The target was the large ribosomal subunit protein uL16c.

Target sequence: MLSPKRTRFRKQHRGRMKGISYRGNRICFGRYALQALEPAWITSRQIEAGRRAMTRNARRGGKIWVRIFPDKPVTVRPAETRMGSGKGSPEYWVAVVKPGRILYEISGVAENIARRAVAIAASKMPIRTQFIISG

Starting antibody Fv, numbered sequentially along each chain: VH: QVHLEESGGGLVKPGGSLRLSCVASGFTDDLVVYSWIRQAPGKGLEWLSYIFSDDSDSSNADSMKGRFTISRDNARSSLYLQVHSLRVEDTAVYYCARSNIEESPDPAALRHWGQGTLVTVSS VL: QSALTQPPSASGTPGQRVTISCSGSSSIINAKYLHWYQQLPGTAPKLLIYSDNSRPSGVPDRFSGSRSGTSASLAISGLRSEDEADYYCAARDSSDYTNVFGTGTKVTVL

Folding the sequences together gives this model.
């Protein structure tokens, strides 16, 4: 009675969720975003600096998404001094970013407020970036 | 047009204090970075400090070591540098300068400069 | 802690091309933008080149900037007597968010 239609909706739903979550180069949550134009290792300190800058510049009701996570450990121990396994403790963490990656998103504010918030966040990034609008 | 005018320089004895002022005319721009830069006679440029117009970021050179404090007053379109415990090596022309991070999202791109105010530290 | 290094002087005759280098640590030189300032004798510095190779309005096209690898370069083509000045590179250190000037280069027109 109801089973065949539910099967159709499940198939369609799964395809859309896959496409949304995997590229990191499209706006997924907000109306405005900061997009990388160059490759970089962006440190956790730099990511937090950008987040704080956007938060200070967002008005009441603005919502901010951080689209990158510093999941790559960076060690500074010289390889020639290692014995055994060869892994040292991480000194700091980075997000590996390629051109086109969305770094931050913002919504719930006027475009001029979003441009300001995104411009200050851009000033914290080690690479060239651009402001983009969902569409 | 944006114009910057420094004031507050002059002759001061070692250990003294001064408050340098910079008044911006033209527009109040909420998204700018103000900087203080100095140049000792016959020497290069030294970036002392900067402050964003929204207080979201600021920085001081190590040479300031708590002796200098940057501040601003948006209502008066003014930038200040409070200098304490002055030494002979602080003798310099002090410039204020301003960048617009909407034009270039890098505070080191200083489009507008004042003409400088001379601070002379001498007995 | 970080510095930008420039040659202390450069010279040329009118009409020649003069280049000035700027080098520093990777956190400065590999920063997203490098800028150049001109300071004529007795005056405030003036932004000459921003964001590696962009000219502000009013700056002649005989001034050009470039960046490659670990260094940046300012070129003055068609050298004129009014180009006799001090030239400074500048950048933002991406590791600690400090701004730095280069050591400066005096250009002499012979």
């Amino acid at each position: 009675m109801l089973s065949p239609k539910r099967t159709r909706f499940r198939k369609q739903h799964r395809g859309r969720m896959k496409g949304i979550s995997y590229r990191g180069n499209r706006i997924c949550f907000g109306r405005y975003a900061l997009q990388a134009l160059e490759p970089a290792w962006i440190t956790s300190r730099q990511i937090e600096a950008g987040r704080r800058a956007m938060t200070r510049n967002a008005r009441r009701g603005g919502k901010i998404w951080v689209r990158i996570f510093p999941d790559k450990p960076v060690t500074v121990r010289p390889a020639e001094t290692r014995m055994g396994s060869g892994k040292g403790s991480p000194e700091y963490w980075v997000a590996v970013v390629k051109p086109g990656r969305i770094l931050y998103e913002i919504s719930g504010v006027a475009e001029n407020i979003a441009r300001r918030a995104v411009a200050i966040a851009a000033s914290k990034m080690p690479i060239r970036t651009q402001f983009i609008i969902s569409g | 047009q944006v114009h910057l005018e420094e004031s507050g320089g002059g002759l001061v004895k070692p250990g003294g204090s001064l408050r340098l002022s910079c008044v911006a005319s033209g527009f109040t721009d909420d998204l700018v970075v103000y900087s203080w830069i100095r140049q000792a006679p016959g020497k290069g440029l030294e970036w002392l400090s900067y402050i964003f117009s929204d207080d979201s970021d600021s920085s001081n050179a190590d040479s300031m070591k708590g002796r200098f404090t940057i501040s601003r007053d948006n209502a008066r379109s003014s930038l200040y540098l409070q200098v304490h415990s002055l030494r002979v090596e602080d003798t310099a022309v002090y410039y204020c300068a301003r960048s617009n991070i909407e034009e270039s999202p890098d505070p080191a791109a200083l489009r507008h400069w004042g003409q400088g105010t001379l601070v002379t530290v001498s007995s | 802690q970080s510095a930008l290094t420039q040659p202390p002087s450069a010279s040329g005759t009118p009409g020649q091309r003069v280049t000035i280098s700027c080098s520093g640590s990777s956190s400065i030189i590999n920063a997203k933008y490098l800028h150049w300032y001109q300071q004529l004798p007795g005056t405030a510095p003036k932004l000459l080149i921003y964001s590696d190779n962009s000219r502000p309005s009013g700056v002649p096209d005989r001034f050009s900037g470039s960046r490659s690898g670990t260094s940046a370069s300012l070129a003055i083509s068609g050298l004129r007597s009014e180009d006799e000045a001090d030239y400074y590179c500048a950048a933002r250190d991406s590791s600690d968010y400090t701004n730095v000037f280069g050591t400066g280069t005096k250009v002499t027109v012979l």

Every structure and every effect on binding described here was predicted by computation, not measured.

The first variant, heavy Asp57Glu, was strongly favored by the calculation. In CDR-H2, the aspartate had formed a salt bridge with target Lys124, and the glutamate kept it. Alongside, heavy Ser56 gained a hydrogen bond to the same lysine, and heavy Ile101 came to rest against target Ser123. The extra methylene may have let the carboxylate reach the lysine while its neighbors settled into better positions. This variant became the current lead.

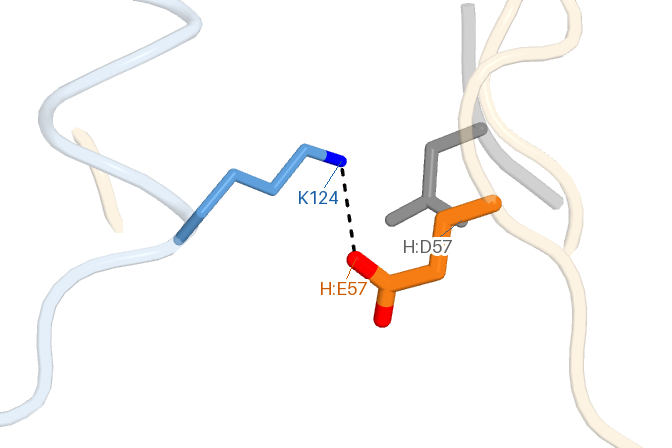
Heavy Asp57Glu beside target Lys124, with the old side chain in gray, the new one in orange and the target in blue. Here and below, any dashes link polar atoms that lie close in one sampled model; only those that persist from model to model count as bonds in the text.

With heavy Leu31Asn, computed binding went down. The CDR-H1 leucine had lain against target Asn57, Arg116 and Ile120, whereas the asparagine touched only Ile120. A polar amide was probably a poor substitute on a surface formed partly by an isoleucine and the aliphatic stem of an arginine. Leu31 stayed.

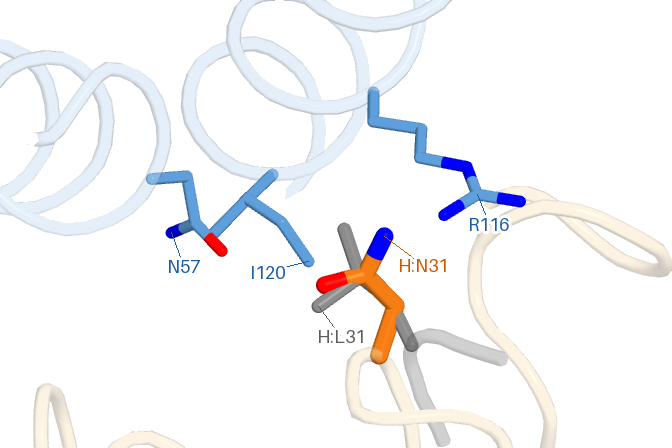
Heavy Leu31Asn with target Asn57, Arg116 and Ile120.

Heavy Asp54Glu was expected to reduce affinity sharply. The CDR-H2 aspartate had hydrogen-bonded to target Asn57, leaned on Ile120 and made a backbone hydrogen bond to Arg56. The glutamate kept the Asn57 and Ile120 contacts but traded the backbone bond for packing and a salt bridge with Arg56. Further salt bridges appeared, from heavy Asp55 to target Lys124 and from heavy Glu57 to target Arg45, and heavy Phe52 met Lys124.

However, heavy Ser56 and light Tyr97 lost their respective hydrogen bond and packing with Lys124, and light Ser94 lost its backbone bond to target Gln46. The longer side chain seemed to have disturbed the fit across both chains, at a cost the new ion pairs could not repay. The swap was dropped.

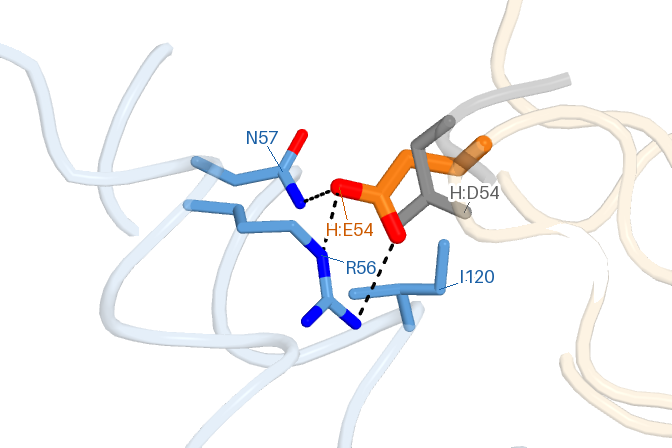
Heavy Asp54Glu with target Arg56, Asn57 and Ile120.

The modelled interaction became much weaker with heavy Ser56Tyr + light Ser94Val. In CDR-H2, the tyrosine gave up the serine's hydrogen bond to target Lys124 and lay against Arg52 instead. In CDR-L3, the valine still touched target Pro126 but lacked the backbone bond to Gln46. Heavy Asp54 also lost its hydrogen bond to target Asn57. The missing polar contacts offered a plausible explanation, though the cost could not be divided between the swaps. Neither was kept.

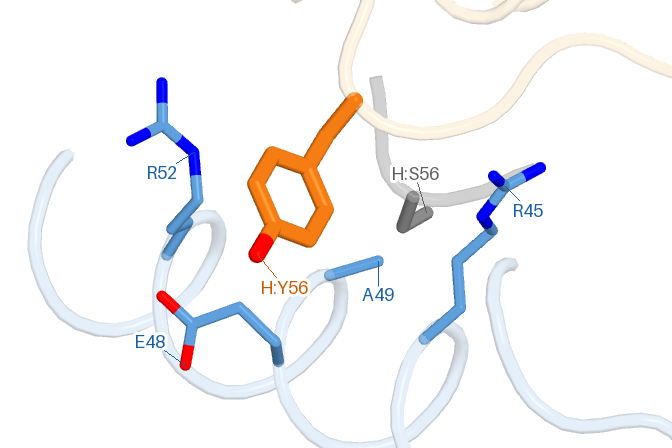
Heavy Ser56Tyr near target Arg45, Glu48, Ala49 and Arg52, with the old binder laid onto the new pose.

Light Ser94Asn was predicted to be highly deleterious. Like the valine, the asparagine retained the contact with target Pro126 and lost the backbone bond to Gln46. Light Tyr97 no longer packed against target Lys124, nor heavy Leu31 against target Arg116. Since a backbone bond depends on where the loop sits, the swap had probably shifted CDR-L3. The current lead was unchanged.

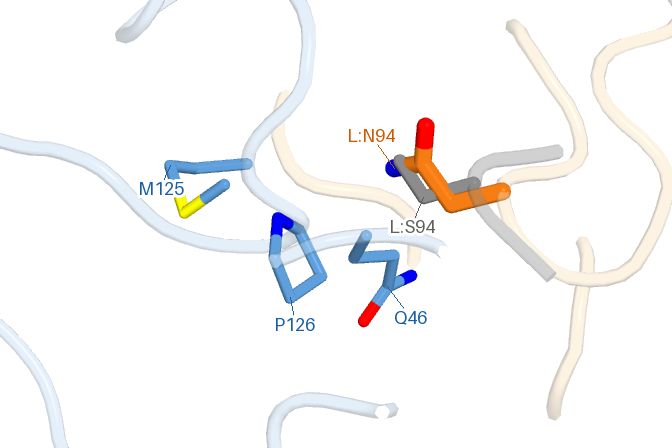
Light Ser94Asn with target Gln46, Met125 and Pro126.

Computed binding went up with heavy Ile101Leu. The CDR-H3 isoleucine had touched target Ile120 and Ser123, and the leucine touched only Ser123, so the contacts did not explain the gain. Moving the branch point away from the backbone may have suited the loop while preserving a nonpolar side chain. The swap joined heavy Glu57 in the current lead.

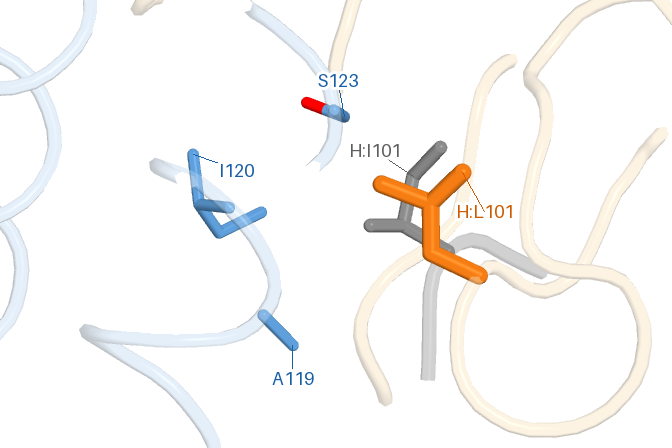
Heavy Ile101Leu with target Ala119, Ile120 and Ser123.

Heavy Asp54Glu, now made in the Leu101 background, was strongly disfavored by the calculation. The aspartate had been nestled among target Arg56, Asn57 and Ile120, hydrogen-bonded to the first two. With glutamate, no reliable binding arrangement emerged, so there were no new contacts to interpret. Preserving the charge was again insufficient, and Asp54 remained.

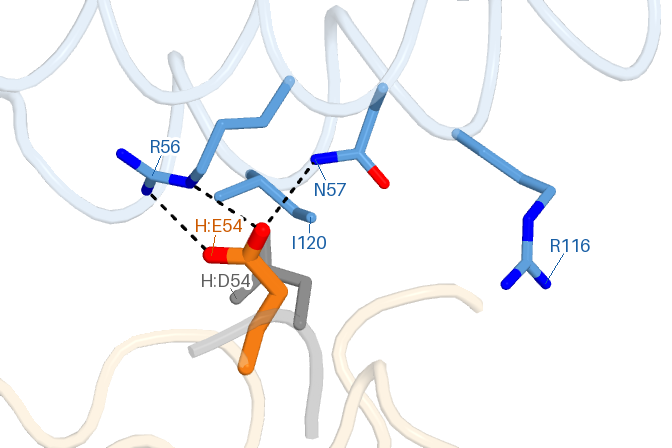
Heavy Asp54Glu with target Arg56, Asn57, Arg116 and Ile120.

Heavy Leu31Ile was predicted to be roughly neutral. The isoleucine covered target Arg116 and Ile120 as the leucine had, although heavy Asp54 slipped off Ile120. Taken with the asparagine result, this suggested that nonpolar character mattered more here than the exact branching. The current lead retained leucine.

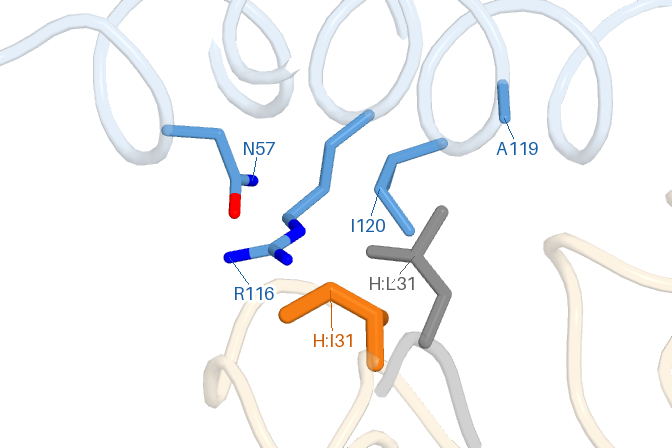
Heavy Leu31Ile with target Asn57, Arg116, Ala119 and Ile120.

For heavy Asp54Tyr, computed binding fell steeply. The aspartate's close fit against target Arg56, Asn57 and Ile120 gave way to a complex that could not be modelled with confidence. Both larger residues tried here, one charged and one aromatic, had fared badly, which pointed to limited room. The tyrosine was set aside.

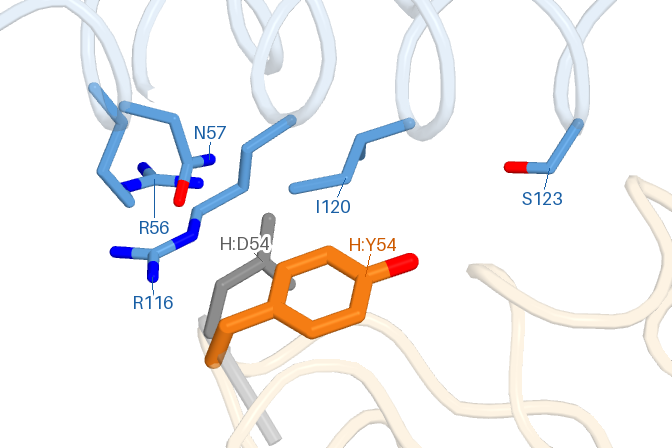
Heavy Asp54Tyr with target Arg56, Asn57, Arg116, Ile120 and Ser123.

A large reduction in affinity was expected from heavy Glu57Tyr. The salt bridge to target Lys124 disappeared, and the antibody took up a different pose, with the tyrosine against target Pro39. Both acidic residues had paired with the lysine, so a negative charge here likely helped to orient the antibody. Glu57 was retained.

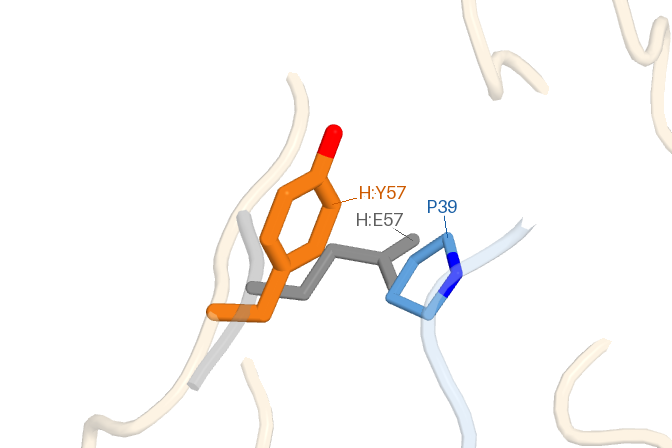
Heavy Glu57Tyr near target Pro39, with the old binder laid onto the new pose.

The calculation weighed heavily against light Arg92Asp. This CDR-L3 arginine had hydrogen-bonded to the backbone of target Ser123 while sitting close to the positive charge of Lys124. On charge alone an aspartate might have seemed a better match, yet it yielded no dependable pose. A short carboxylate can neither match arginine's reach nor donate a hydrogen bond to a backbone carbonyl, and that bond may have outweighed the repulsion. Arg92 stayed in place.

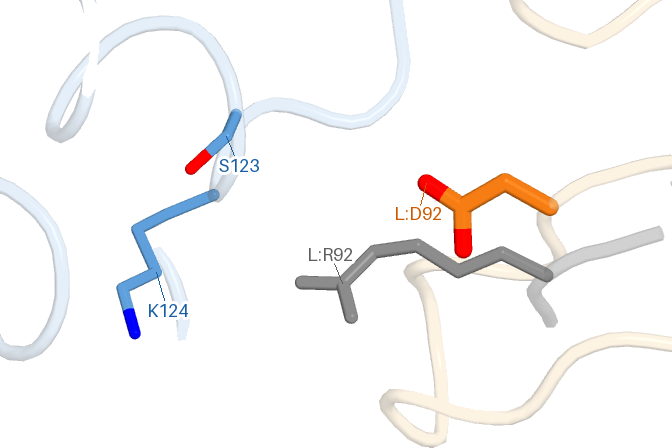
Light Arg92Asp with target Ser123 and Lys124.

With light Leu34Ile + light Ser94Tyr, the modelled interaction got stronger. Position 34, in CDR-L1, made no persistent target contact as either residue. Tyr94 preserved the backbone bond to target Gln46, which valine and asparagine had lost, and extended the packing from Pro126 to Lys124 and Met125. A broad ring lying along this stretch was a plausible source of the gain, but an indirect contribution from Ile34 could not be excluded. Both swaps entered the current lead.

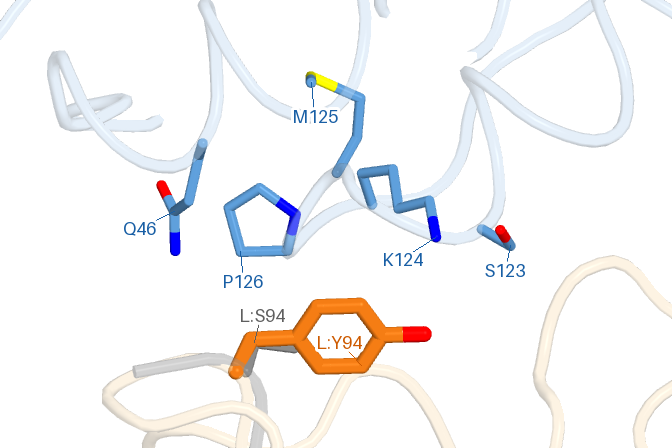
Light Ser94Tyr with target Gln46, Ser123, Lys124, Met125 and Pro126.

Light Tyr94Thr + light Asp96Ser was disfavored by the calculation. The threonine held on to target Gln46 and Pro126 but no longer reached Lys124 or Met125, and light Lys32 lost its packing against Pro126. Further along CDR-L3, Asp96 had only grazed target Arg45, and the serine made no lasting contact. The result was consistent with a useful role for the ring, although removing a negative charge near an arginine could also have contributed. The pair was not carried forward.

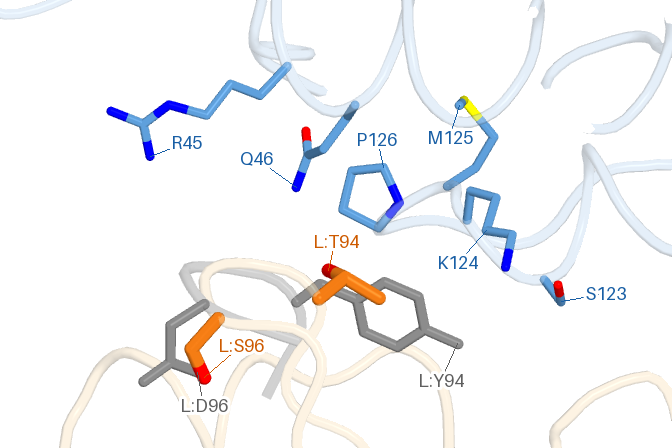
Light Tyr94Thr + light Asp96Ser with target Arg45, Gln46, Ser123, Lys124, Met125 and Pro126.

Heavy Asp54Gly left computed binding essentially unchanged. Of the aspartate's interactions with target Arg56, Asn57 and Ile120, glycine offered only a backbone hydrogen bond to Asn57, and heavy Ser56 lost its contacts with target Ala53 and Lys124. In apparent compensation, heavy Asp29 and Asp55 formed salt bridges with target Arg116 and Lys124, respectively, and heavy Leu101 reached target Ile120. The aspartate therefore seemed dispensable, with the position tolerating a smaller residue but neither of the larger ones. The current lead kept Asp54.

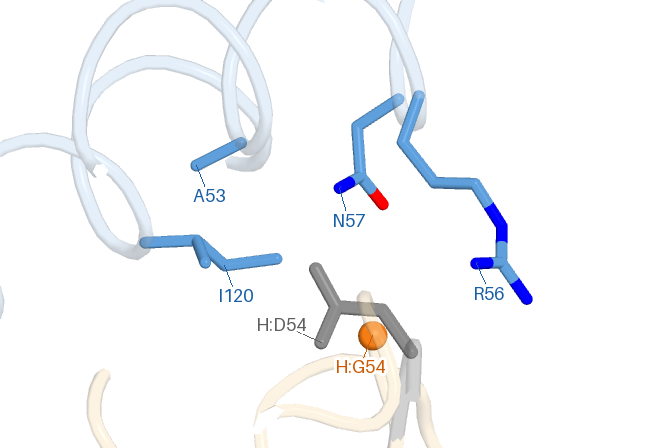
Heavy Asp54Gly with target Ala53, Arg56, Asn57 and Ile120.

The best design overall carried heavy Asp57Glu + heavy Ile101Leu + light Leu34Ile + light Ser94Tyr. It was predicted to bind far better than the starting antibody, with a confidently modelled interface.

Final sequence: VH: QVHLEESGGGLVKPGGSLRLSCVASGFTDDLVVYSWIRQAPGKGLEWLSYIFSDDSESSNADSMKGRFTISRDNARSSLYLQVHSLRVEDTAVYYCARSNLEESPDPAALRHWGQGTLVTVSS VL: QSALTQPPSASGTPGQRVTISCSGSSSIINAKYIHWYQQLPGTAPKLLIYSDNSRPSGVPDRFSGSRSGTSASLAISGLRSEDEADYYCAARDYSDYTNVFGTGTKVTVL

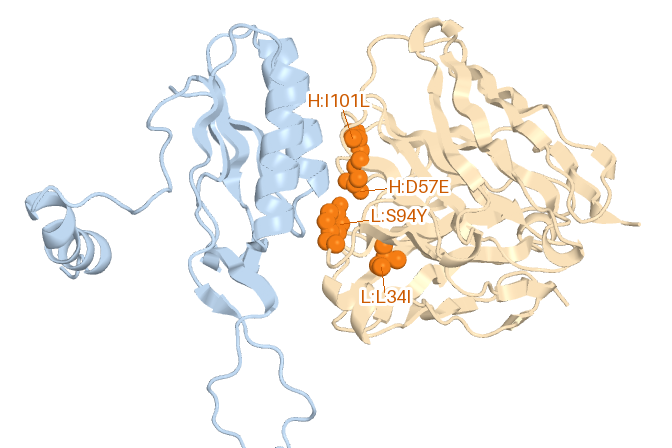
The whole final complex, with the target in pale blue, the binder in pale orange and the side chains that differ from the start as orange spheres.

Overall, the predictions favored a binder that surrounded target Lys124. That meant an acid at heavy 57, preferably glutamate, with heavy Ser56 hydrogen-bonding beside it and light Tyr97 packed against the lysine. They also favored tyrosine at light 94, seen together with light Ile34, covering target Lys124 to Pro126 while keeping the backbone bond to Gln46. Light Arg92 supplied a hydrogen bond to the target backbone, as did light Lys32, which was never varied. On the helix bearing target Arg116, Ile120 and Ser123, the preference was for leucine or isoleucine at heavy 31 and leucine at heavy 101, while heavy 54 needed to stay small, as aspartate or glycine.

The predictions argued against enlarging heavy 54, putting a polar amide at heavy 31, replacing the heavy 57 acid with a ring, or making swaps that cost light 94 its backbone bond. Although this target surface was rich in positive charge, an acid at light 92 was disfavored, and extra salt bridges did not make up for a disturbed fit.